Side-chain changes in an antibody Fv modelled against a DUF1344 domain-containing protein

The starting design is an antibody Fv that sits across the strands of a DUF1344 domain-containing protein from Verrucomicrobiae. Nothing here is measured experimentally: all structures and binding effects are computed predictions.

Target sequence: MKKTITILSALALSAGLSYAGCGKVDTTSGKITSYDAEKKIIVVEAEGGAKTTLTITPTSKYAGKDGKDVKIEDLQGKTVKVDSEHKKVTSVKEA

Starting design: VH: EVKLVESGGDLVKPGGSLKLSCAASGFTISSYGMSWVRQTPDKRLEWVATINLGDGSTYYPDSVKGRFTISRDNAKNTLYLQIDSLKSEDTAIYFCARDSVGLGMDYWGQGTSVTVSS VL: DIVMTQSPATLSVTPGDRVSLSCRASQTVSDFLHWYQQKSHESPRLLIKFASDLESGIPSRFSGSGSGSDFTLSINSVEPEDVGVYYCQNDYKYPYTFGGGTKLEIK

Predicted complex (target, then binder):
């Protein structure tokens, strides 16, 4: 799927298996600089300082460097790779 | 109660140095981004330094880069700003602020005054 | 650098007036725009974060709107305690920059 944002994973087909129609999976890389628990948003700062907001959901998954599940609070200040669909986080993995 | 108290402002000559301190209470300084913002005599605000949480990456505008150094001492729960090679345009009130980078600076200290004059 | 331009420089109003303060960015800041109030002899206080989110403890007469490069702070019924200077701040990318401020006065 080359008309979409670059997928971090080498598996370009993984996003299509989850959806009945065309879905767009975005990968955002950077440091989590802030987390607003009330609004359910994280701010990810790219190299160079430009920022993106992403919304976390009850189904979002979070992993540390070792691949074990962690809480989003444990990833604050960490460099991560975030997969999202329509700005909603599917997974966050510490880089 | 979150509280930030700056100190160390003084009257200095051009080319001089100062180290400003910001004592934090009511929260753990290493759990937040922290910033210094100065207010010049014309009441303009200028961001001058940020230290992010986590790895402590630091950021500065070009106007102070290479002269200003933000740091923190987590054991003392204190933020610092080392300001070297001072110029007359560095005259300002210097505020420290707790900074949810991307989401604003929600607590500010009272400020400490730096005057750079011959 | 992203230049933040605020207008008007001074706004003189009567209590109860609805007012709007403008902040324009020289390039997009997405929603990474915050508003601060500074009363005489005080430190700045965060009013509105992330373009439109009212900070806890701030009266509901304050609101923020806009996205991208054109932002507005509104006060739907000005009170005498609202006298002060209002600053917008770019927090999108480095350097983080403030507008020149709008001074709100009661006439």
């Amino acid at each position: 799927m080359k008309k979409t944002i670059t997928i971090l994973s080498a598996l370009a087909l993984s996003a299509g298996l989850s959806y009945a129609g065309c879905g767009k999976v975005d990968t955002t890389s950077g440091k989590i600089t802030s987390y607003d628990a009330e609004k359910k948003i994280i701010v990810v700062e790219a190299e160079g300082g430009a920022k993106t907001t992403l919304t976390i959901t009850p189904t979002s998954k979070y992993a540390g460097k070792d691949g074990k599940d962690v809480k989003i609070e444990d990833l604050q200040g960490k460099t991560v790779k975030v997969d999202s669909e329509h700005k909603k986080v599917t997974s966050v993995k510490e880089a | 109660e979150v509280k930030l108290v700056e100190s160390g402002g003084d009257l200095v000559k051009p080319g001089g140095s100062l180290k400003l301190s910001c004592a934090a209470s009511g929260f753990t300084i290493s759990s937040y981004g922290m910033s210094w913002v100065r207010q010049t005599p014309d009441k303009r605000l200028e961001w001058v330094a940020t230290i992010n949480l986590g790895d402590g990456s630091t950021y500065y505008p070009d106007s102070v880069k290479g002269r200003f150094t933000i740091s923190r001492d987590n054991a003392k729960n204190t933020l610092y700003l080392q300001i070297d090679s001072l110029k007359s345009e560095d005259t300002a009130i210097y505020f420290c602020a707790r900074d949810s980078v991307g989401l604003g600076m929600d607590y500010w200290g009272q400020g400490t005054s730096v005057t750079v004059s011959s | 650098d992203i230049v933040m331009t605020q207008s008007p420089a001074t706004l003189s109003v009567t209590p109860g007036d609805r007012v709007s303060l403008s902040c324009r960015a020289s390039q997009t800041v997405s929603d990474f725009l915050h508003w601060y109030q500074q009363k005489s002899h005080e430190s700045p206080r965060l009013l509105i974060k992330f373009a439109s989110d009212l900070e806890s403890g701030i009266p509901s007469r304050f609101s923020g709107s806009g996205s991208g490069s054109d932002f507005t702070l509104s006060i739907n019924s000005v009170e005498p305690e609202d006298v002060g200077v209002y600053y917008c701040q770019n927090d999108y990318k480095y350097p983080y920059t403030f507008g020149g401020g709008t001074k709100l006065e009661i006439k």

Numbering runs sequentially along each chain, and binder residues are marked VH or VL. In CDR-H2, VH Asp55 and Ser57 engage target Lys31, while VH Leu53 rests on target Gln76 and Gly77. In CDR-H3, VH Val101 makes backbone hydrogen bonds to target Thr33 and Ser34. The VL loops cover the target strand from Gly49 to Thr53, with CDR-L3 hydrogen-bonded to target Glu45 and Lys51, and VL Lys49 and Asp53 form salt bridges with target Asp36 and Lys39, respectively. This design is the first lead, and each step is made on the current lead and compared with it.

1. If VH L103W is tested, it should come out far behind the current lead. The CDR-H3 leucine lies against target Ser34 and Val43, whereas the tryptophan variant cannot be placed reliably on the target. The indole is probably too large for this space.

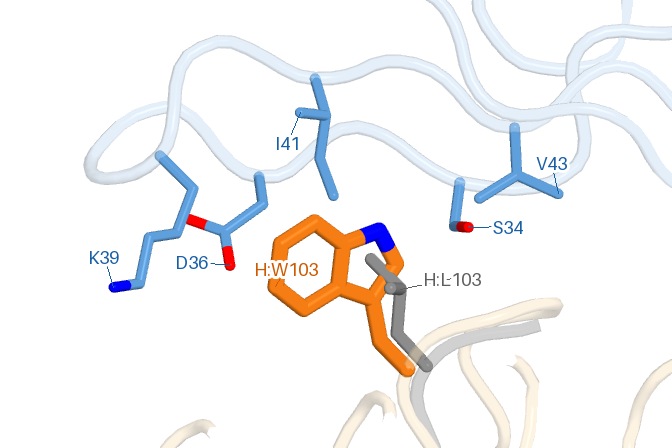
VH L103W laid onto the earlier design's pose near target Ser34, Asp36 and Val43, with the old side chain gray, the new one orange and target residues blue. Only one of the repeated predictions is pictured each time, with dashes for its possible hydrogen bonds; the text counts only contacts that most of the models share.

2. With VL K49E, the binder is predicted to bind about as before. The framework lysine pairs with target Asp36; glutamate puts a like charge beside that residue but forms a salt bridge with target Lys39. The new pairing plausibly offsets the loss, and the lysine stays.

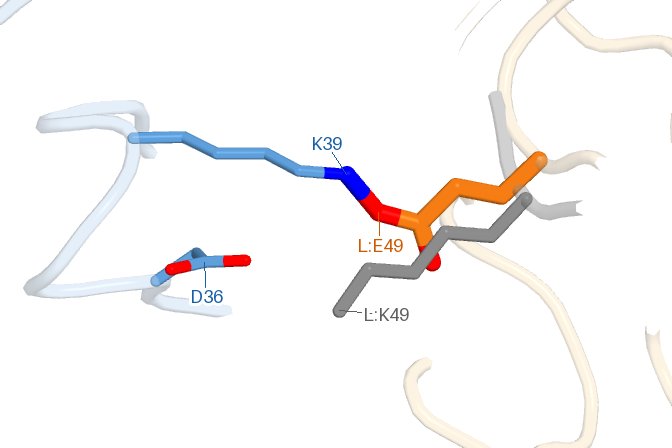
VL K49E with target Asp36 and Lys39.

3. The VH S57R mutant should bind much as the current lead does. Serine in CDR-H2 hydrogen-bonds to target Lys31. The longer arginine reaches target Glu47 for a salt bridge but brings positive charge close to Lys31, so gain and cost may cancel. Serine is retained.

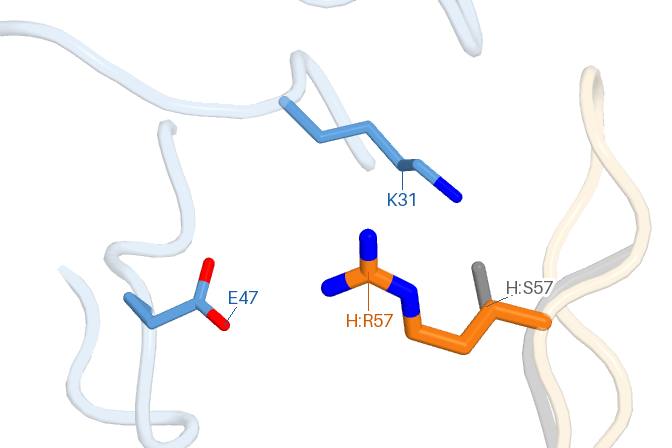
VH S57R with target Lys31 and Glu47.

4. VH N52R is expected to come out level with the current lead. In CDR-H2, a hydrogen bond to target Glu45 becomes a salt bridge, but VL Tyr94 loses its hydrogen bond to Glu45 and its packing on Glu45 and Gly49. The glutamate appears merely to exchange partners, and the change is not kept.

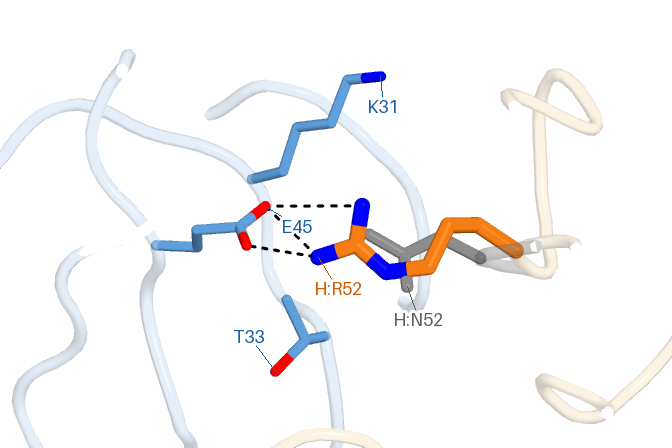
VH N52R with target Lys31, Thr33 and Glu45.

5. Given VL F32D/Y94H/Y96D, the binder is predicted to bind far less readily. In the lead, VL Phe32 covers target Val43 and Lys51 through Thr53, both VL tyrosines hydrogen-bond to target Glu45, and VL Tyr96 also bonds to Lys51. The variant has no dependable docked structure. Lost aromatic surface and new acids near Glu45 are plausible causes, but the changes cannot be separated.

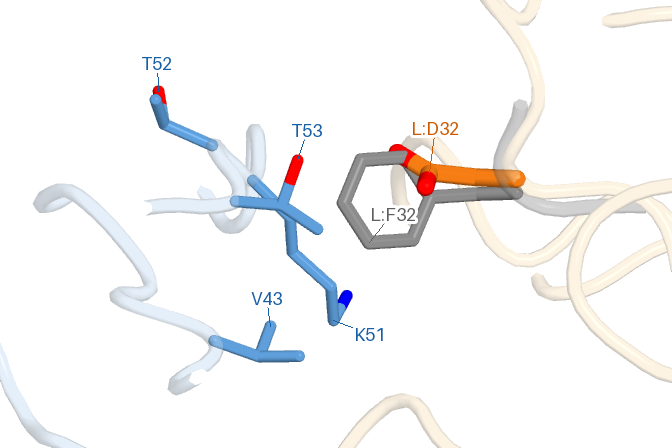
VL F32D laid onto the earlier design's pose, with target Val43, Lys51, Thr52 and Thr53.

6. The VL F32W mutant should bind far less avidly than the current lead. Phenylalanine in CDR-L1 already touches target Val43, Lys51, Thr52 and Thr53, and with tryptophan no convincing complex emerges. Since the side chain remains aromatic, excess bulk is the likely problem.

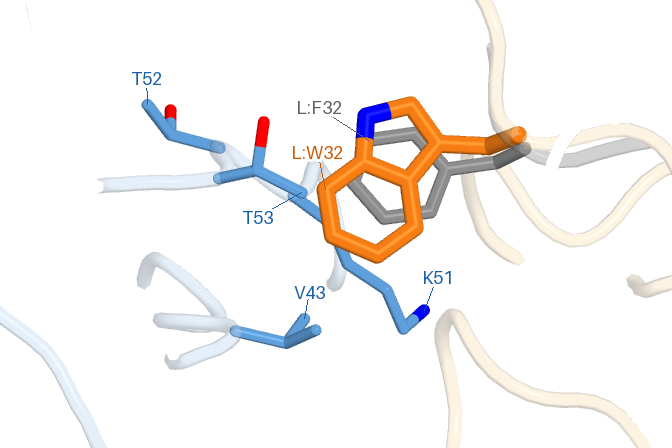
VL F32W laid onto the earlier design's pose, with target Val43, Lys51, Thr52 and Thr53.

7. If VL D91R is tested, it should fall far behind the current lead. The CDR-L3 aspartate makes a backbone hydrogen bond with target Lys51, and the arginine variant's placement is uncertain. Arginine could in principle keep a backbone bond, so its size, or its positive charge near the lysine, is more probably responsible.

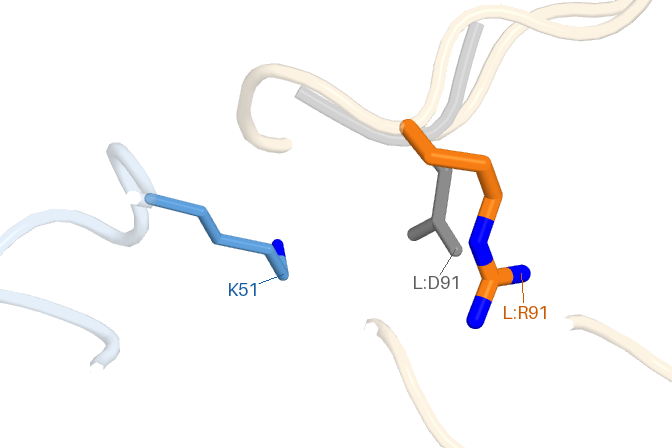
VL D91R laid onto the earlier design's pose, with target Lys51.

8. Carrying VH N52R and VL D53Y/K93M, the binder is predicted to bind about as before. VH Arg52 again pairs with target Glu45. VL Tyr53 gives up the salt bridge to target Lys39 but packs on Lys39 and Ile41, while VL Met93 leaves target Ala50 and only grazes Lys51. Hydrogen bonds from VH Ser57 and VL Tyr94 disappear, as does the main-chain pairing of VL Tyr92 with target Lys51. Gains and losses seem to balance, and nothing is carried forward.

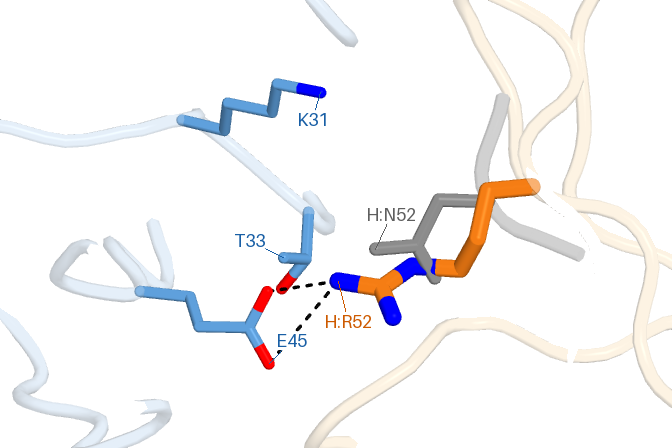
VH N52R with target Lys31, Thr33 and Glu45.

9. The VL K49I mutant should bind less avidly than the current lead. Isoleucine cannot reproduce the salt bridge with target Asp36, and the complex is no longer modelled with confidence. Together with step 2, this suggests that a position near both Asp36 and Lys39 accepts either charge more easily than a branched hydrocarbon.

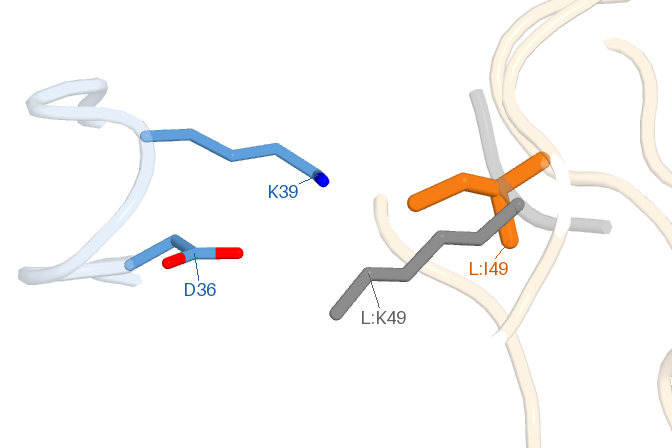
VL K49I with target Asp36 and Lys39.

10. VL F50L is expected to come out ahead, and becomes the current lead. The CDR-L2 leucine packs on target Thr53 just as phenylalanine does, while VH Asn52 loses its hydrogen bond to target Glu45. These contacts do not explain the gain, although a smaller side chain may fit the strand more comfortably.

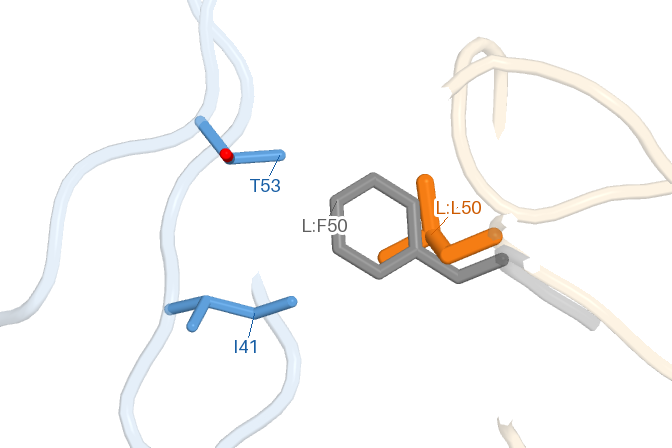
VL F50L with target Ile41 and Thr53.

11. With VH Y59L/L103M and VL F32W, predicted binding is far weaker. In the lead, VH Tyr59 only brushes target Lys31 and Glu45, VH Leu103 packs on target Ser34 and Val43, and VL Phe32 covers the stretch around target Lys51. No reliable arrangement is found for the variant. The tryptophan, damaging alone in step 6, could suffice to explain this, leaving the VH changes unjudged.

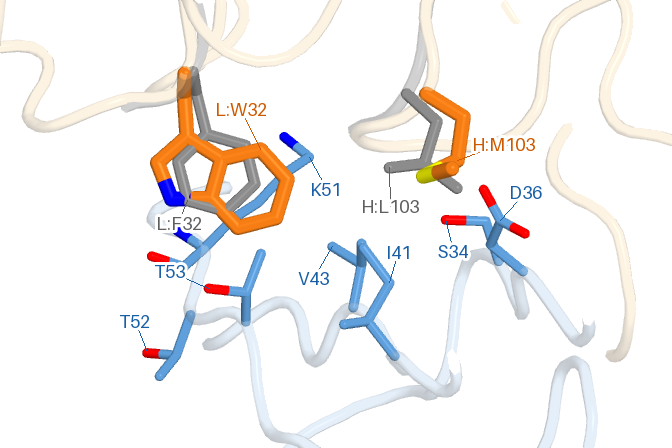
VL F32W and VH L103M laid onto the earlier design's pose, with target Ser34, Ile41, Val43, Lys51 and Thr53.

12. The VL F32I mutant should bind more avidly than the current lead, and replaces it. Isoleucine keeps the packing on target Lys51 and Thr53 but releases Val43 and Thr52. VL Leu50 now reaches target Ile41, and VL Tyr94 loses its hydrogen bond and packing with target Glu45. Set beside the tryptophan result, this suggests that a compact hydrophobic residue lets VL seat better.

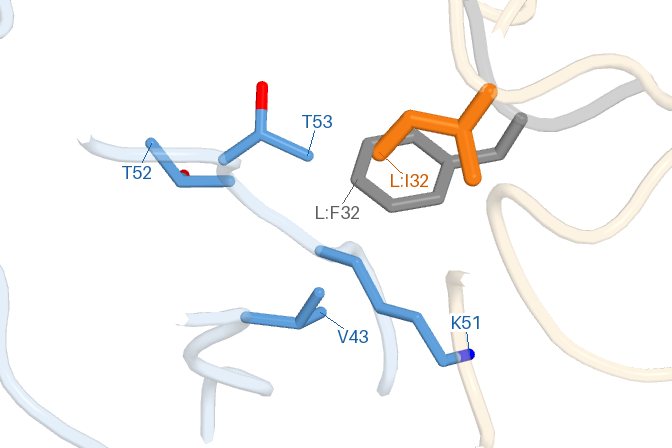
VL F32I with target Val43, Lys51, Thr52 and Thr53.

13. If VH S100T and VL D31E/K93R are tested together, they should come out behind the current lead. VH Thr100, like the serine, scarcely meets target Ser34. VL Glu31 turns a marginal contact with target Thr53 into a hydrogen bond and adds a salt bridge to target Lys87, and VL Arg93 settles against target Ala50. These apparently favorable contacts leave the decline unexplained.

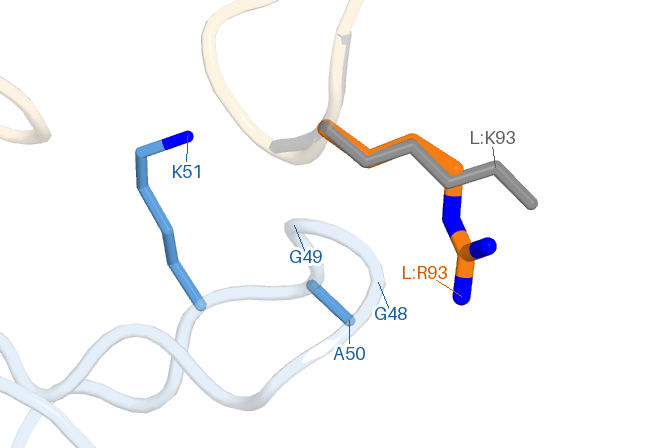
VL K93R with target Gly48, Gly49, Ala50 and Lys51.

14. With VH N52L and VL D31H/Y94R, the binder is predicted to bind more readily, and it becomes the current lead. All three original residues have only slight contact by now, and VH Leu52 remains peripheral, near target Lys31. VL His31 hydrogen-bonds to and packs on target Thr53, while VL Arg94 forms a salt bridge with target Glu45, despite lying near Lys51. VH Leu53 loses packing on target Thr33, and VH Val101 on Lys51. The new VL contacts may outweigh these costs, but no single change can be credited.

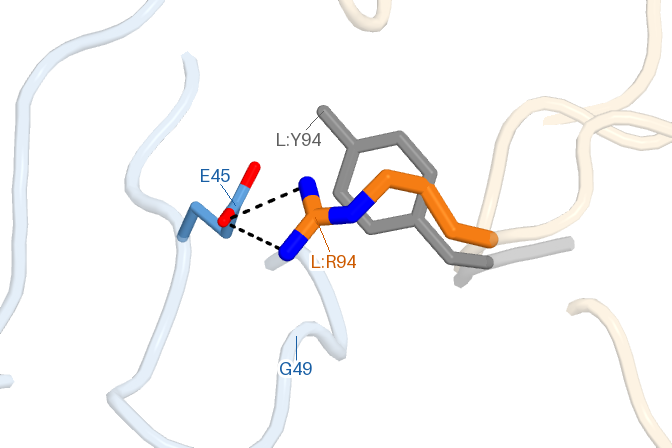
VL Y94R with target Glu45 and Gly49.

15. The VL L50F mutant should bind far less avidly than the current lead. The restored phenylalanine packs on target Ile41 as well as Thr53, whereas leucine in this lead packs only on Thr53. The added contact does not account for the result, but the direction agrees with step 10, implying that the ring fits less well.

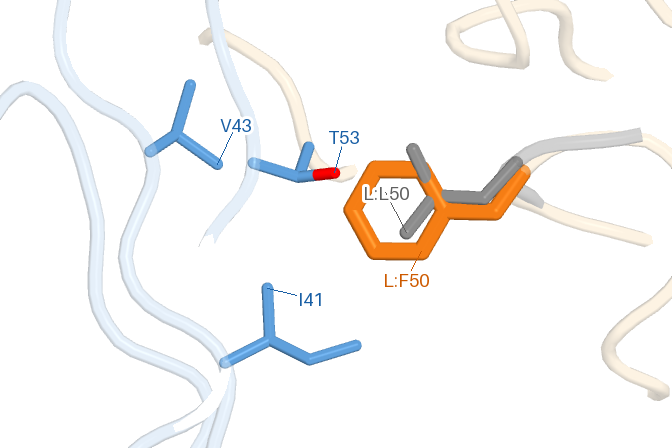
VL L50F with target Ile41, Val43 and Thr53.

16. VH Y59E with VL Y92E/Y96M is expected to fall far behind the current lead. VH Tyr59 is marginal, but VL Tyr92 packs on target Ala50 and pairs main chain to main chain with Lys51, which VL Tyr96 also hydrogen-bonds to and rests against. The variant yields no trustworthy complex. Disruption around Lys51 is a reasonable explanation, though no change is isolated.

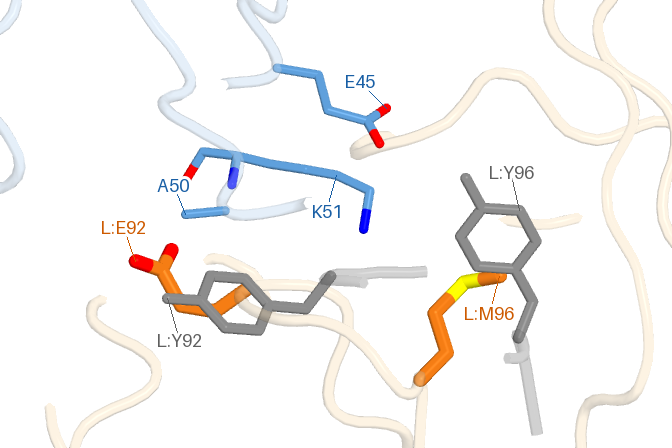
VL Y92E/Y96M laid onto the earlier design's pose, with target Glu45, Ala50 and Lys51.

17. Given VH L53N/V101E and VL R94F, the binder is predicted to bind far less readily. VH Asn53 loses leucine's packing on target Gln76 and Gly77. VH Glu101 keeps the backbone bonds to target Thr33 and Ser34 but not the packing on Thr33, and VL Phe94 forfeits the salt bridge with target Glu45. VL Asp91 gains a salt bridge to target Lys51, but VL Tyr96 no longer packs there and VH Ser57 releases target Lys31. The losses probably act together.

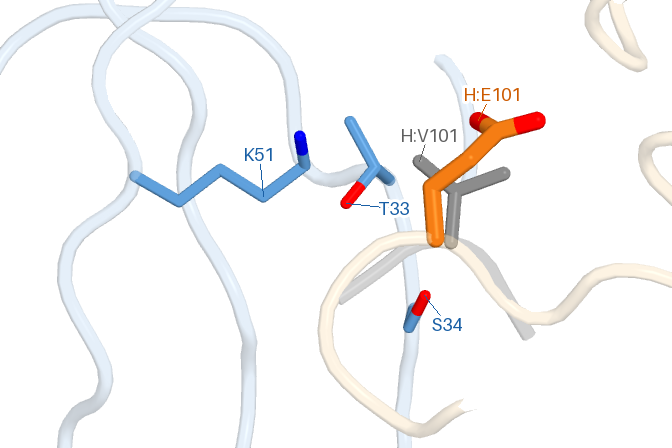
VH V101E with target Thr33, Ser34 and Lys51.

The best design overall is that of step 14, carrying VH N52L and VL D31H/F32I/F50L/Y94R. Its interface is modelled with confidence, and it is predicted to bind far better than the start.

Final design: VH: EVKLVESGGDLVKPGGSLKLSCAASGFTISSYGMSWVRQTPDKRLEWVATILLGDGSTYYPDSVKGRFTISRDNAKNTLYLQIDSLKSEDTAIYFCARDSVGLGMDYWGQGTSVTVSS VL: DIVMTQSPATLSVTPGDRVSLSCRASQTVSHILHWYQQKSHESPRLLIKLASDLESGIPSRFSGSGSGSDFTLSINSVEPEDVGVYYCQNDYKRPYTFGGGTKLEIK

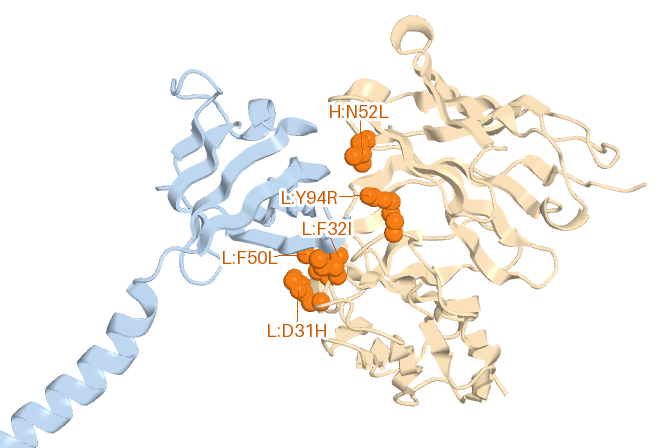
The final complex, with the target pale blue, the binder pale orange and side chains that differ from the start as orange spheres.

The predictions favor compact hydrophobic side chains against this target's strands. The clearest cases are isoleucine at VL 32 and leucine at VL 50, both packing on target Thr53, while leucine is preferred to tryptophan at VH 103, over target Ser34 and Val43. The best model also keeps CDR-L3 around target Lys51 through VL Asp91, Tyr92 and Tyr96, and retains VH Leu53 and Val101 for packing and VH Asp55 and Ser57 against target Lys31. A charged residue is favored at VL 49. VL His31 at target Thr53 and VL Arg94 at target Glu45 are supported only jointly, together with VH Leu52.

The models argue against tryptophan at VL 32 or VH 103, phenylalanine at VL 50, arginine at VL 91 and isoleucine at VL 49. An extra salt bridge is not by itself expected to help, particularly where it displaces an existing contact, and on this surface fit appears to matter more than the amount of contact.